Interviewer: The target is an immunity protein 63 domain-containing protein from Myroides: MPYLMEKDKEVELKIRNKIAQLVKKVEGVPEEFIPQLNVSNDFASPYIDIGFGGAVYLVVRERGVEYERTYYPEVDLLIKEVFKRIAFQLAVRDEAEQRKNEADYSFDKIEKLQLDYLNKFDLE

The starting binder is a nanobody, numbered sequentially along its chain: QVQLVESGGGLVQPGGSLRLSCAASGFPFLWYSMNWVRQPPGKGLEWVSAINDIGNSTYYADSVEGRFTIIRDNDKKMVYLQMTSLKTEDTAVYYCARVFAFSLLIVRFFARPEGQGTQVTVSS

This is the structural model for those sequences.
Amino acid sequence: MPYLMEKDKEVELKIRNKIAQLVKKVEGVPEEFIPQLNVSNDFASPYIDIGFGGAVYLVVRERGVEYERTYYPEVDLLIKEVFKRIAFQLAVRDEAEQRKNEADYSFDKIEKLQLDYLNKFDLE
Amino acid sequence: QVQLVESGGGLVQPGGSLRLSCAASGFPFLWYSMNWVRQPPGKGLEWVSAINDIGNSTYYADSVEGRFTIIRDNDKKMVYLQMTSLKTEDTAVYYCARVFAFSLLIVRFFARPEGQGTQVTVSS
């Protein structure tokens, strides 16, 4: 049905536009930290899967194995999760750069850095 | 200001059931995954279960899967752990924990007690 295909494209455009708008609030977000739409890179990076009727999922696959698939009933809930994951990756990167001992990550520092990044994104 | 108040523990025979409760206040509950962790006598913390922020995804330690059910009520800011088929090795102090992480696969590395916990004793 054509209108169902148009609903999928409408949802896709809404997601792309919201991600583009929010990513700009933090300088230097690597493109590889931004989930792709409808295409897995198969290296455990999350991607956004838009299914029948515009249903939205966040999916993690690695080497052909699906590890996570979470349904989001609203785009804004998906966007919240996407930016929690972007902020996490930024936090992990920053903690690794600050750490003098290479043995283990500090999960307390990562969580604080992640929250700081989320505040900068200023999600609704 | 953050409060996580656990209750519902008690003494129960093997094969019995208990329902634990966790009342949350002082933080934006809807942004957090909620978790149960436990501390058996003389041992360190053991992660038990997690539920994501919107309540549609759950994850369990292998030792409790099929016997325990995590539930959250976002309107009341409550988390529950329904325990059935209890075993002596389930004896522990149980704590709920909030995690600002995104993936239920990693929340176990961040989940820590913030409350006093509730004692569960499974004994003949």
């Amino acid at each position: 049905m054509p209108y169902l295909m148009e609903k999928d494209k409408e949802v896709e455009l809404k997601i792309r536009n919201k991600i583009a708008q929010l990513v700009k609030k933090v300088e230097g977000v690597p493109e590889e930290f931004i989930p792709q739409l409808n295409v897995s890179n198969d290296f455990a990076s999350p991607y956004i899967d838009i299914g029948f009727g515009g249903a939205v999922y966040l999916v993690v696959r690695e080497r052909g194995v699906e590890y996570e698939r979470t349904y989001y009933p609203e785009v804004d809930l998906l966007i919240k999760e996407v930016f929690k994951r972007i902020a996490f990756q930024l936090a992990v990167r920053d903690e690794a750069e600050q750490r003098k001992n290479e043995a283990d990550y500090s999960f307390d520092k990562i969580e604080k850095l992640q929250l700081d990044y989320l505040n900068k994104f200023d999600l609704e | 200001q953050v409060q996580l108040v656990e209750s519902g523990g008690g003494l129960v025979q093997p094969g019995g059931s208990l329902r634990l409760s966790c009342a949350a206040s002082g933080f934006p509950f809807l942004w957090y995954s909620m978790n149960w962790v436990r501390q058996p006598p003389g041992k360190g913390l053991e992660w038990v279960s997690a539920i994501n922020d919107i309540g549609n995804s759950t994850y369990y330690a292998d030792s409790v899967e099929g016997r325990f059910t995590i539930i959250r009520d976002n309107d009341k800011k409550m988390v529950y752990l329904q325990m059935t088929s209890l075993k002596t090795e389930d004896t522990a102090v149980y704590y709920c924990a909030r995690v600002f992480a995104f993936s239920l696969l990693i929340v176990r590395f961040f989940a820590r007690p913030e409350g006093q916990g509730t004692q569960v004793t499974v004994s003949s």

What is the site like?

Designer: It is mostly helical. The target offers hydrophobic Phe88, Phe107, Leu115 and Leu118, basic Lys80 and Lys84, acidic Asp108 and Glu111, and a strand carrying Glu68, Thr70 and Tyr71. All structures and binding effects here come from computation, not measurement. Each trial alters the best binder so far, the template, and is compared with it.

Interviewer: What does leucine 105 to isoleucine do, in CDR3?

Designer: It is predicted to impair binding. Leucine rests against target Glu68, while the variant cannot be placed reliably. Branching nearer the backbone may suit this loop less well.

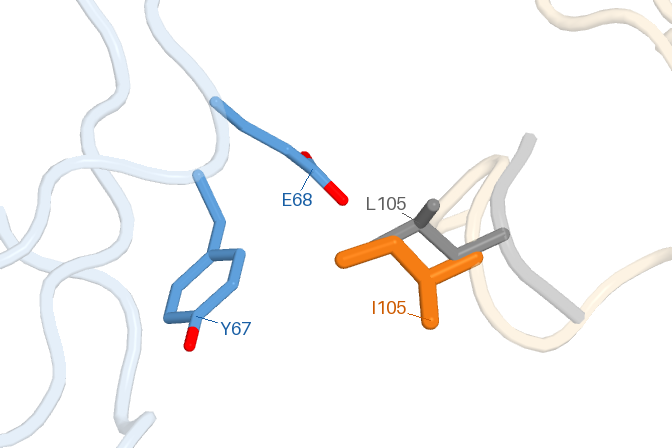
Leucine 105 to isoleucine, with the old side chain gray, the new one orange, and target Tyr67 and Glu68 blue. Only one of the repeated predictions is pictured each time, with dashes for its possible hydrogen bonds; only those that persist from model to model count as bonds in the text.

Interviewer: And serine 103 to methionine?

Designer: Predicted affinity decreases. Serine hydrogen-bonds to target Glu68 and methionine has no hydroxyl, a possible cause, though the variant's placement is uncertain.

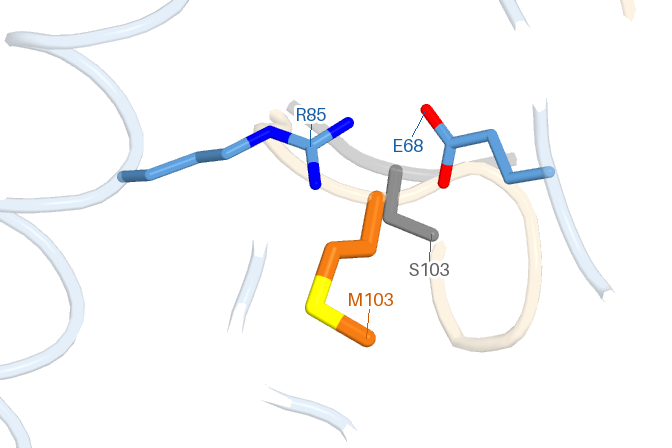
Serine 103 to methionine, with target Glu68 and Arg85.

Interviewer: What about isoleucine 54 to leucine in CDR2, with phenylalanine 100 to arginine and phenylalanine 110 to asparagine in CDR3?

Designer: Together they are expected to reduce affinity greatly. In the template, Ile54 touches target Tyr72 and Leu77, Phe100 meets target Leu115 and Leu118, and Phe110 lies among target Phe88, Phe107 and Ile110. No dependable complex emerges. Polar side chains probably suit these hydrophobic patches poorly, but no single substitution can be blamed.

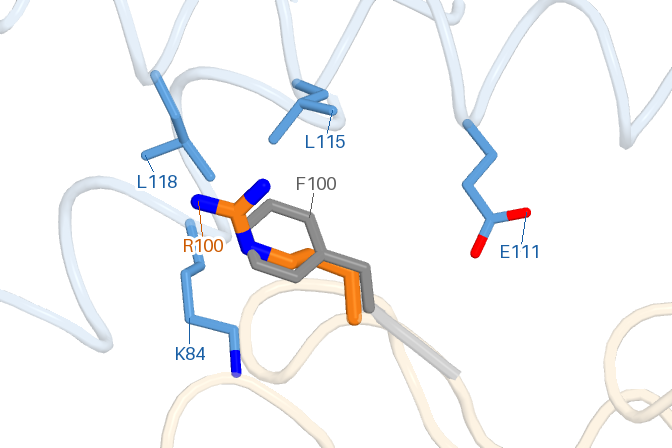
Phenylalanine 100 to arginine, overlaid on the template's pose, with target Lys84, Glu111, Leu115 and Leu118.

Interviewer: How does phenylalanine 109 to arginine fare?

Designer: It is predicted to improve binding, and becomes the template. This CDR3 position trades target Phe107 for Tyr105, whose ring may suit arginine's flat, charged tip. Elsewhere, binder Ser57 and Tyr59 gain hydrogen bonds to target Thr70 and Glu68, respectively. Binder Ser103 loses its hydrogen bond and Phe102 leaves target Arg85 and Phe88, so the benefit may involve a wider adjustment.

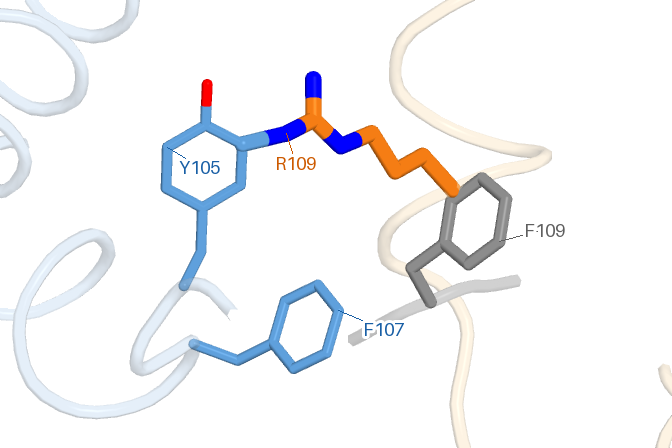
Phenylalanine 109 to arginine, with target Tyr105 and Phe107.

Interviewer: And tyrosine 59 to valine, at the edge of CDR2?

Designer: Predicted affinity decreases sharply. Tyrosine leans on target Glu68 and hydrogen-bonds to it. The variant's position is unclear, but valine lacks the hydroxyl and probably the reach.

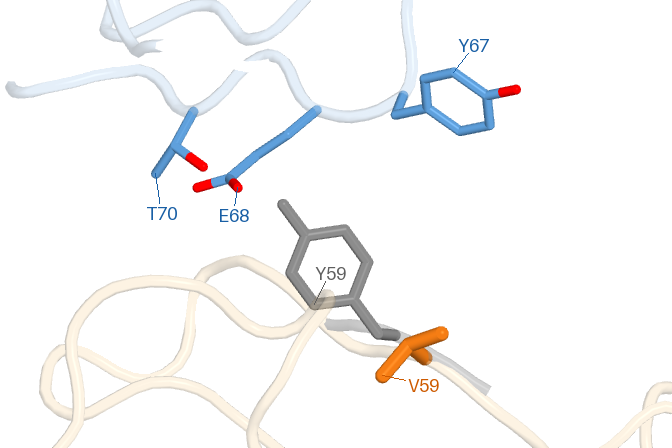
Tyrosine 59 to valine, with target Tyr67, Glu68 and Thr70.

Interviewer: What happens with phenylalanine 100 to tryptophan?

Designer: It is expected to hurt badly. Phenylalanine nestles among target Lys84, Gln114, Leu115 and Leu118, its backbone hydrogen-bonded to Gln114. Tryptophan yields no convincing fit, perhaps because it is too bulky.

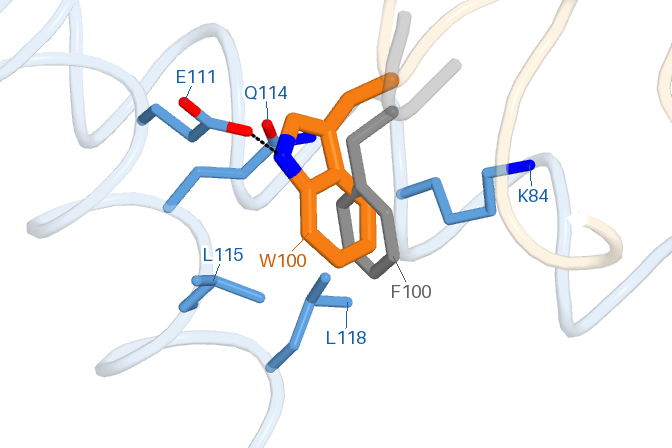
Phenylalanine 100 to tryptophan, with target Lys84, Gln114, Leu115 and Leu118.

Interviewer: Arginine 112 to leucine, late in CDR3?

Designer: That variant is predicted to bind much more weakly. Arginine lies against target Phe107 and forms salt bridges with Asp108 and Glu111. The new arrangement is uncertain, but leucine cannot pair with those acids, which likely matters.

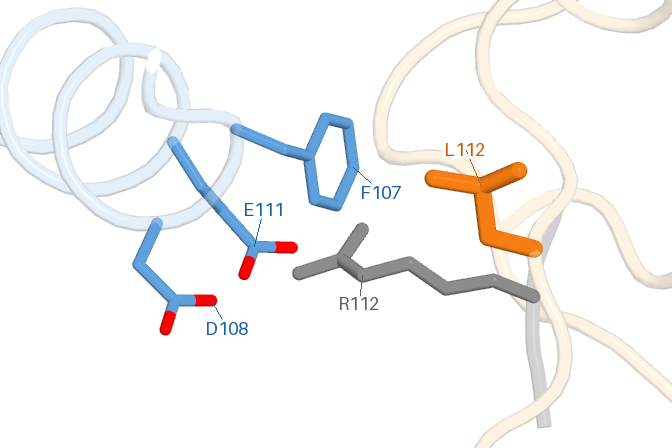
Arginine 112 to leucine, with target Phe107, Asp108 and Glu111.

Interviewer: What about isoleucine 106 to leucine?

Designer: It is predicted to impair binding severely. Isoleucine contacts target Phe88, and the variant has no trustworthy placement. That contact alone does not explain so large an effect from so similar a residue.

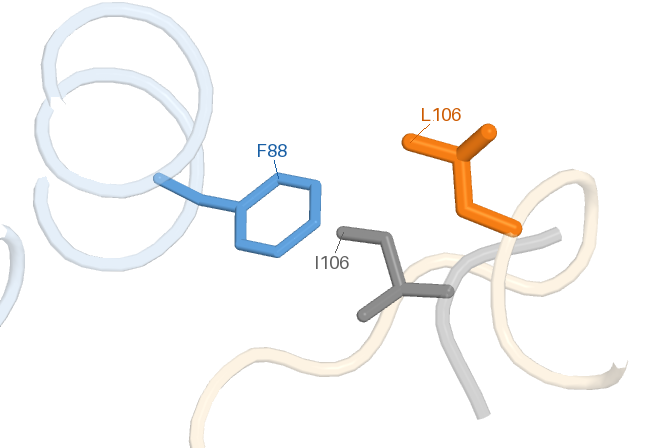
Isoleucine 106 to leucine, with target Phe88.

Interviewer: And asparagine 56 to tyrosine, in CDR2?

Designer: This is expected to reduce affinity substantially. Asparagine hydrogen-bonds to the backbone of target Tyr71. A long aromatic side chain probably cannot reproduce that geometry, though how the variant sits is unresolved.

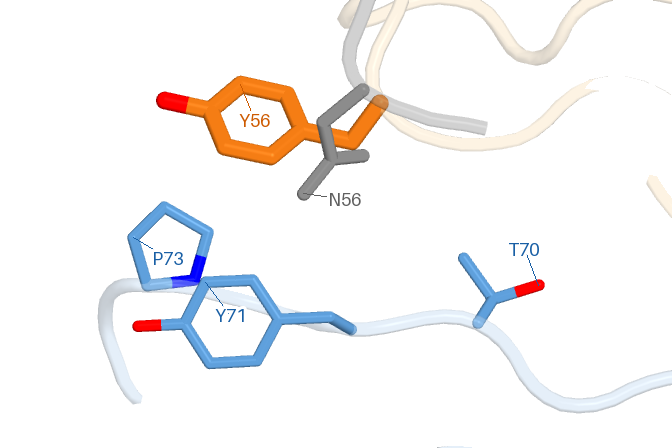
Asparagine 56 to tyrosine, with target Thr70, Tyr71 and Pro73.

Interviewer: What does serine 103 to arginine do?

Designer: Predicted affinity decreases steeply. In this template serine only grazes target Glu68 and Arg85, and the variant cannot be positioned with confidence. Given the methionine result, long side chains may not fit here, and target Arg85 could add repulsion.

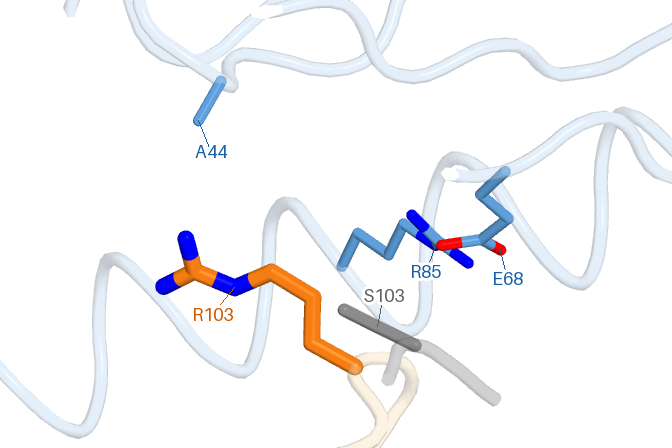
Serine 103 to arginine, with target Ala44, Glu68 and Arg85.

Interviewer: Phenylalanine 100 to glutamate?

Designer: It is expected to hurt greatly. No reliable arrangement appears, plausibly because a charge replaces the ring that covers target Leu115 and Leu118.

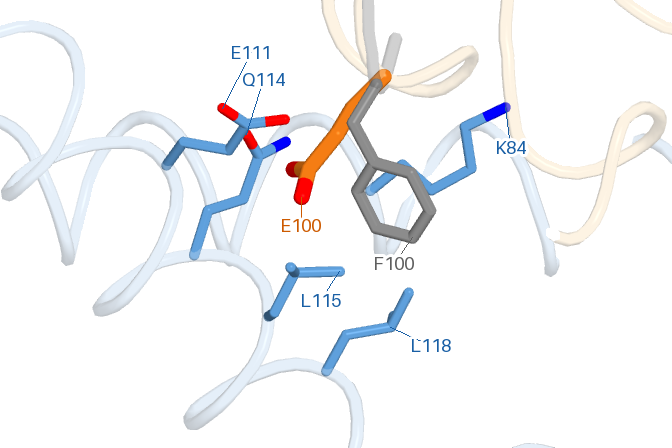
Phenylalanine 100 to glutamate, overlaid on the template's pose, with target Lys84, Glu111, Leu115 and Leu118.

Interviewer: What comes of combining serine 57 to alanine, phenylalanine 100 to leucine and alanine 101 to phenylalanine?

Designer: The variant is predicted to bind much more tightly, and all three enter the template. Leu100 keeps phenylalanine's partners, including the backbone bond to target Gln114. Phe101 reaches target Lys84 and Phe88, where alanine makes little contact, while Ala57 gives up the hydrogen bond to target Thr70. Binder Leu104 now touches target Glu68 and bonds to it through its backbone, as binder Tyr59 loses its bond there and Asp53 its salt bridge to target Lys80. This trial alone cannot assign credit.

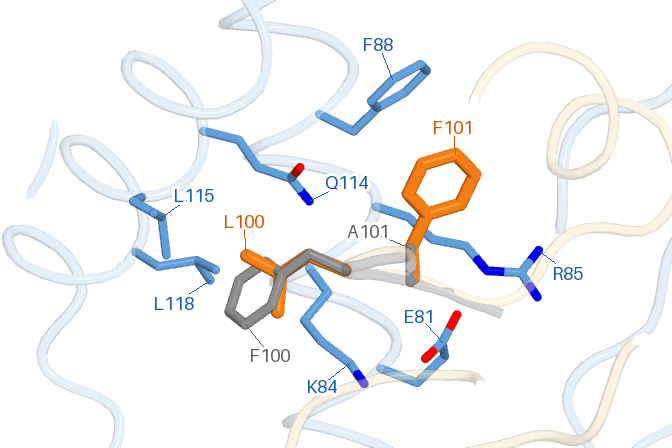
Phenylalanine 100 to leucine and alanine 101 to phenylalanine, with target Lys84, Phe88, Gln114, Leu115 and Leu118.

Interviewer: And alanine 57 to serine, in CDR2?

Designer: Predicted affinity is essentially unchanged, so the template keeps alanine. Serine restores closer contact with target Thr70. Meanwhile, target Glu111 gains a hydrogen bond from binder Tyr32 and loses its salt bridge with binder Arg112. Either small residue seems acceptable.

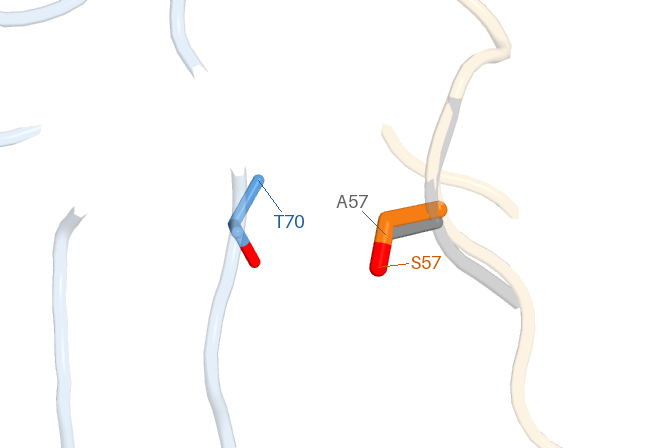
Alanine 57 to serine, with target Thr70.

Interviewer: How about aspartate 53 to serine, in the same loop?

Designer: It is predicted to impair binding. Aspartate forms a salt bridge with target Lys84, which serine hardly reaches. Binder Leu30 also loses its backbone bond to target Lys80. The charge pairing apparently outweighs any repulsion from nearby target Glu81.

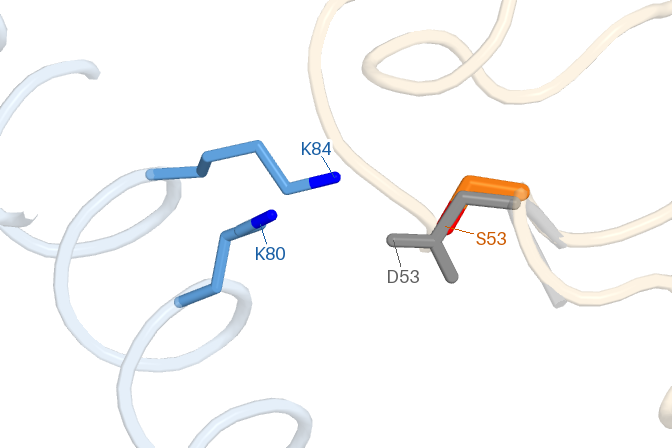
Aspartate 53 to serine, with target Lys80 and Lys84.

Interviewer: And phenylalanine 101 to alanine?

Designer: This is expected to enhance affinity, and is carried into the template. The ring's contacts with target Lys84 and Phe88 go, but binder Asp53 regains target Lys80 and escapes Glu81, while binder Ser103 settles against target Arg85. A small residue may let the loops seat better. With position 57 making little difference, this points to Leu100 as the source of the earlier gain.

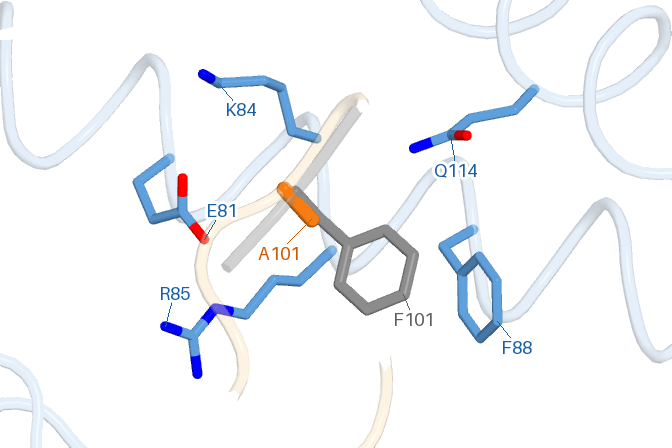
Phenylalanine 101 to alanine, with target Glu81, Lys84, Arg85 and Phe88.

Interviewer: Isoleucine 106 to methionine?

Designer: Predicted binding stays about level, and isoleucine remains. Both lie against target Phe88. Flexible methionine may adapt where leucine cannot.

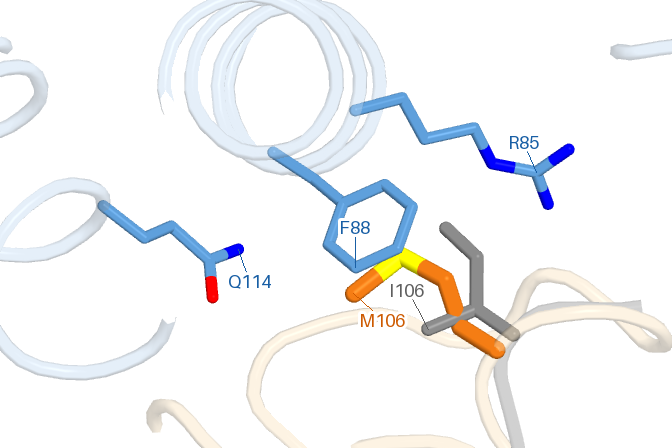
Isoleucine 106 to methionine, with target Arg85, Phe88 and Gln114.

Interviewer: What about leucine 105 to proline, isoleucine 106 to glutamate and phenylalanine 110 to tyrosine?

Designer: The combination is predicted to bind far more weakly. Tyr110 keeps phenylalanine's partners and adds target Tyr105. However, neither Pro105 nor Glu106 holds a stable contact, so position 106 lets go of target Phe88, and binder Leu104 loses its backbone bond to target Glu68. Proline may distort the loop and glutamate may suit the aromatic surface poorly, but their effects are not separated.

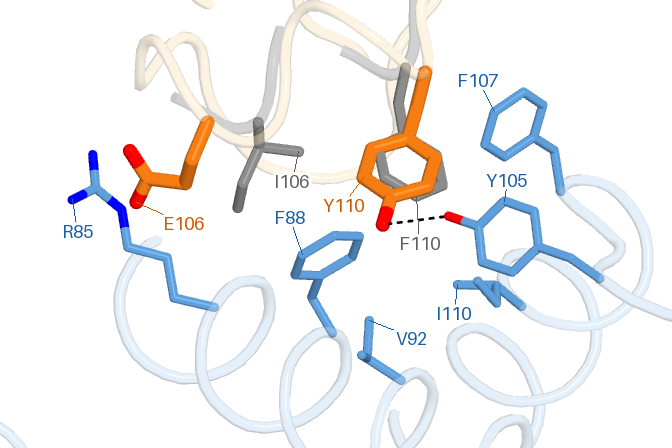
Phenylalanine 110 to tyrosine and isoleucine 106 to glutamate, with target Phe88, Tyr105, Phe107 and Ile110.

Interviewer: And aspartate 53 to serine, serine 103 to threonine and leucine 105 to glutamine?

Designer: Predicted affinity decreases greatly. Position 53 loses its salt bridges to target Lys80 and Lys84, Thr103 only skims target Arg85, and position 105 swaps a faint touch on target Glu68 for one on Glu62. Ser53 is unfavorable alone in an earlier template, so it probably contributes.

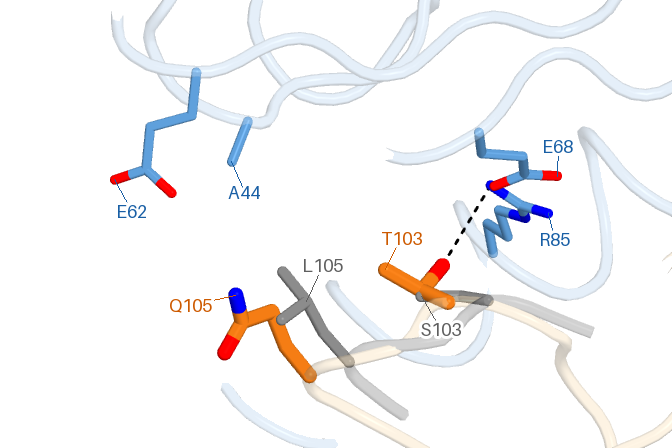
Serine 103 to threonine and leucine 105 to glutamine, with target Glu62, Glu68 and Arg85.

Interviewer: Which design ranks best overall?

Designer: The one carrying serine 57 to alanine, phenylalanine 100 to leucine and phenylalanine 109 to arginine. It is predicted to bind much more tightly than the start, with a confidently modelled interface: QVQLVESGGGLVQPGGSLRLSCAASGFPFLWYSMNWVRQPPGKGLEWVSAINDIGNATYYADSVEGRFTIIRDNDKKMVYLQMTSLKTEDTAVYYCARVLAFSLLIVRRFARPEGQGTQVTVSS

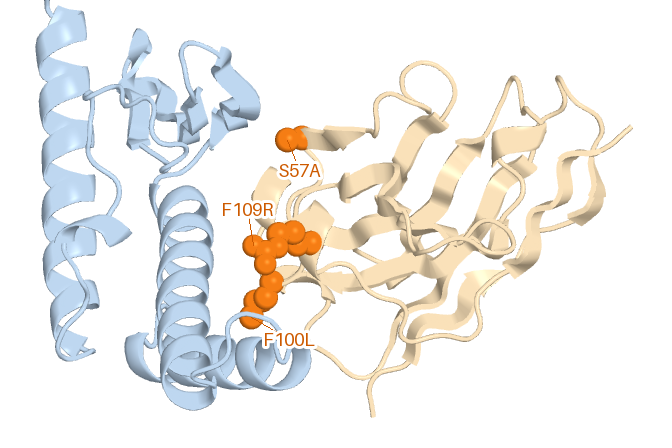
The final complex, with the target pale blue, the binder pale orange, and side chains differing from the start as orange spheres.

Interviewer: What does this target want from a binder?

Designer: The predictions favor hydrophobic side chains of suitable shape on the helices: leucine at binder position 100 against target Leu115 and Leu118, isoleucine or methionine at 106 against target Phe88, and binder Phe110 beside target Phe107. Binder Trp31 lies along target Lys80 and Lys84, though no trial varies it.

They also favor matched polar partners: binder Asp53 for those lysines, Arg112 for target Asp108 and Glu111, Arg109 for target Tyr105, and binder Asn56 and Tyr59 along the target's strand. Binder positions 101 and 103 do best small, and 57 accepts alanine or serine.

They argue against charge or extra bulk at 100, long side chains at 103, and removing the salt bridges. Even conservative choices, such as isoleucine at 105 or leucine at 106, are expected to hurt.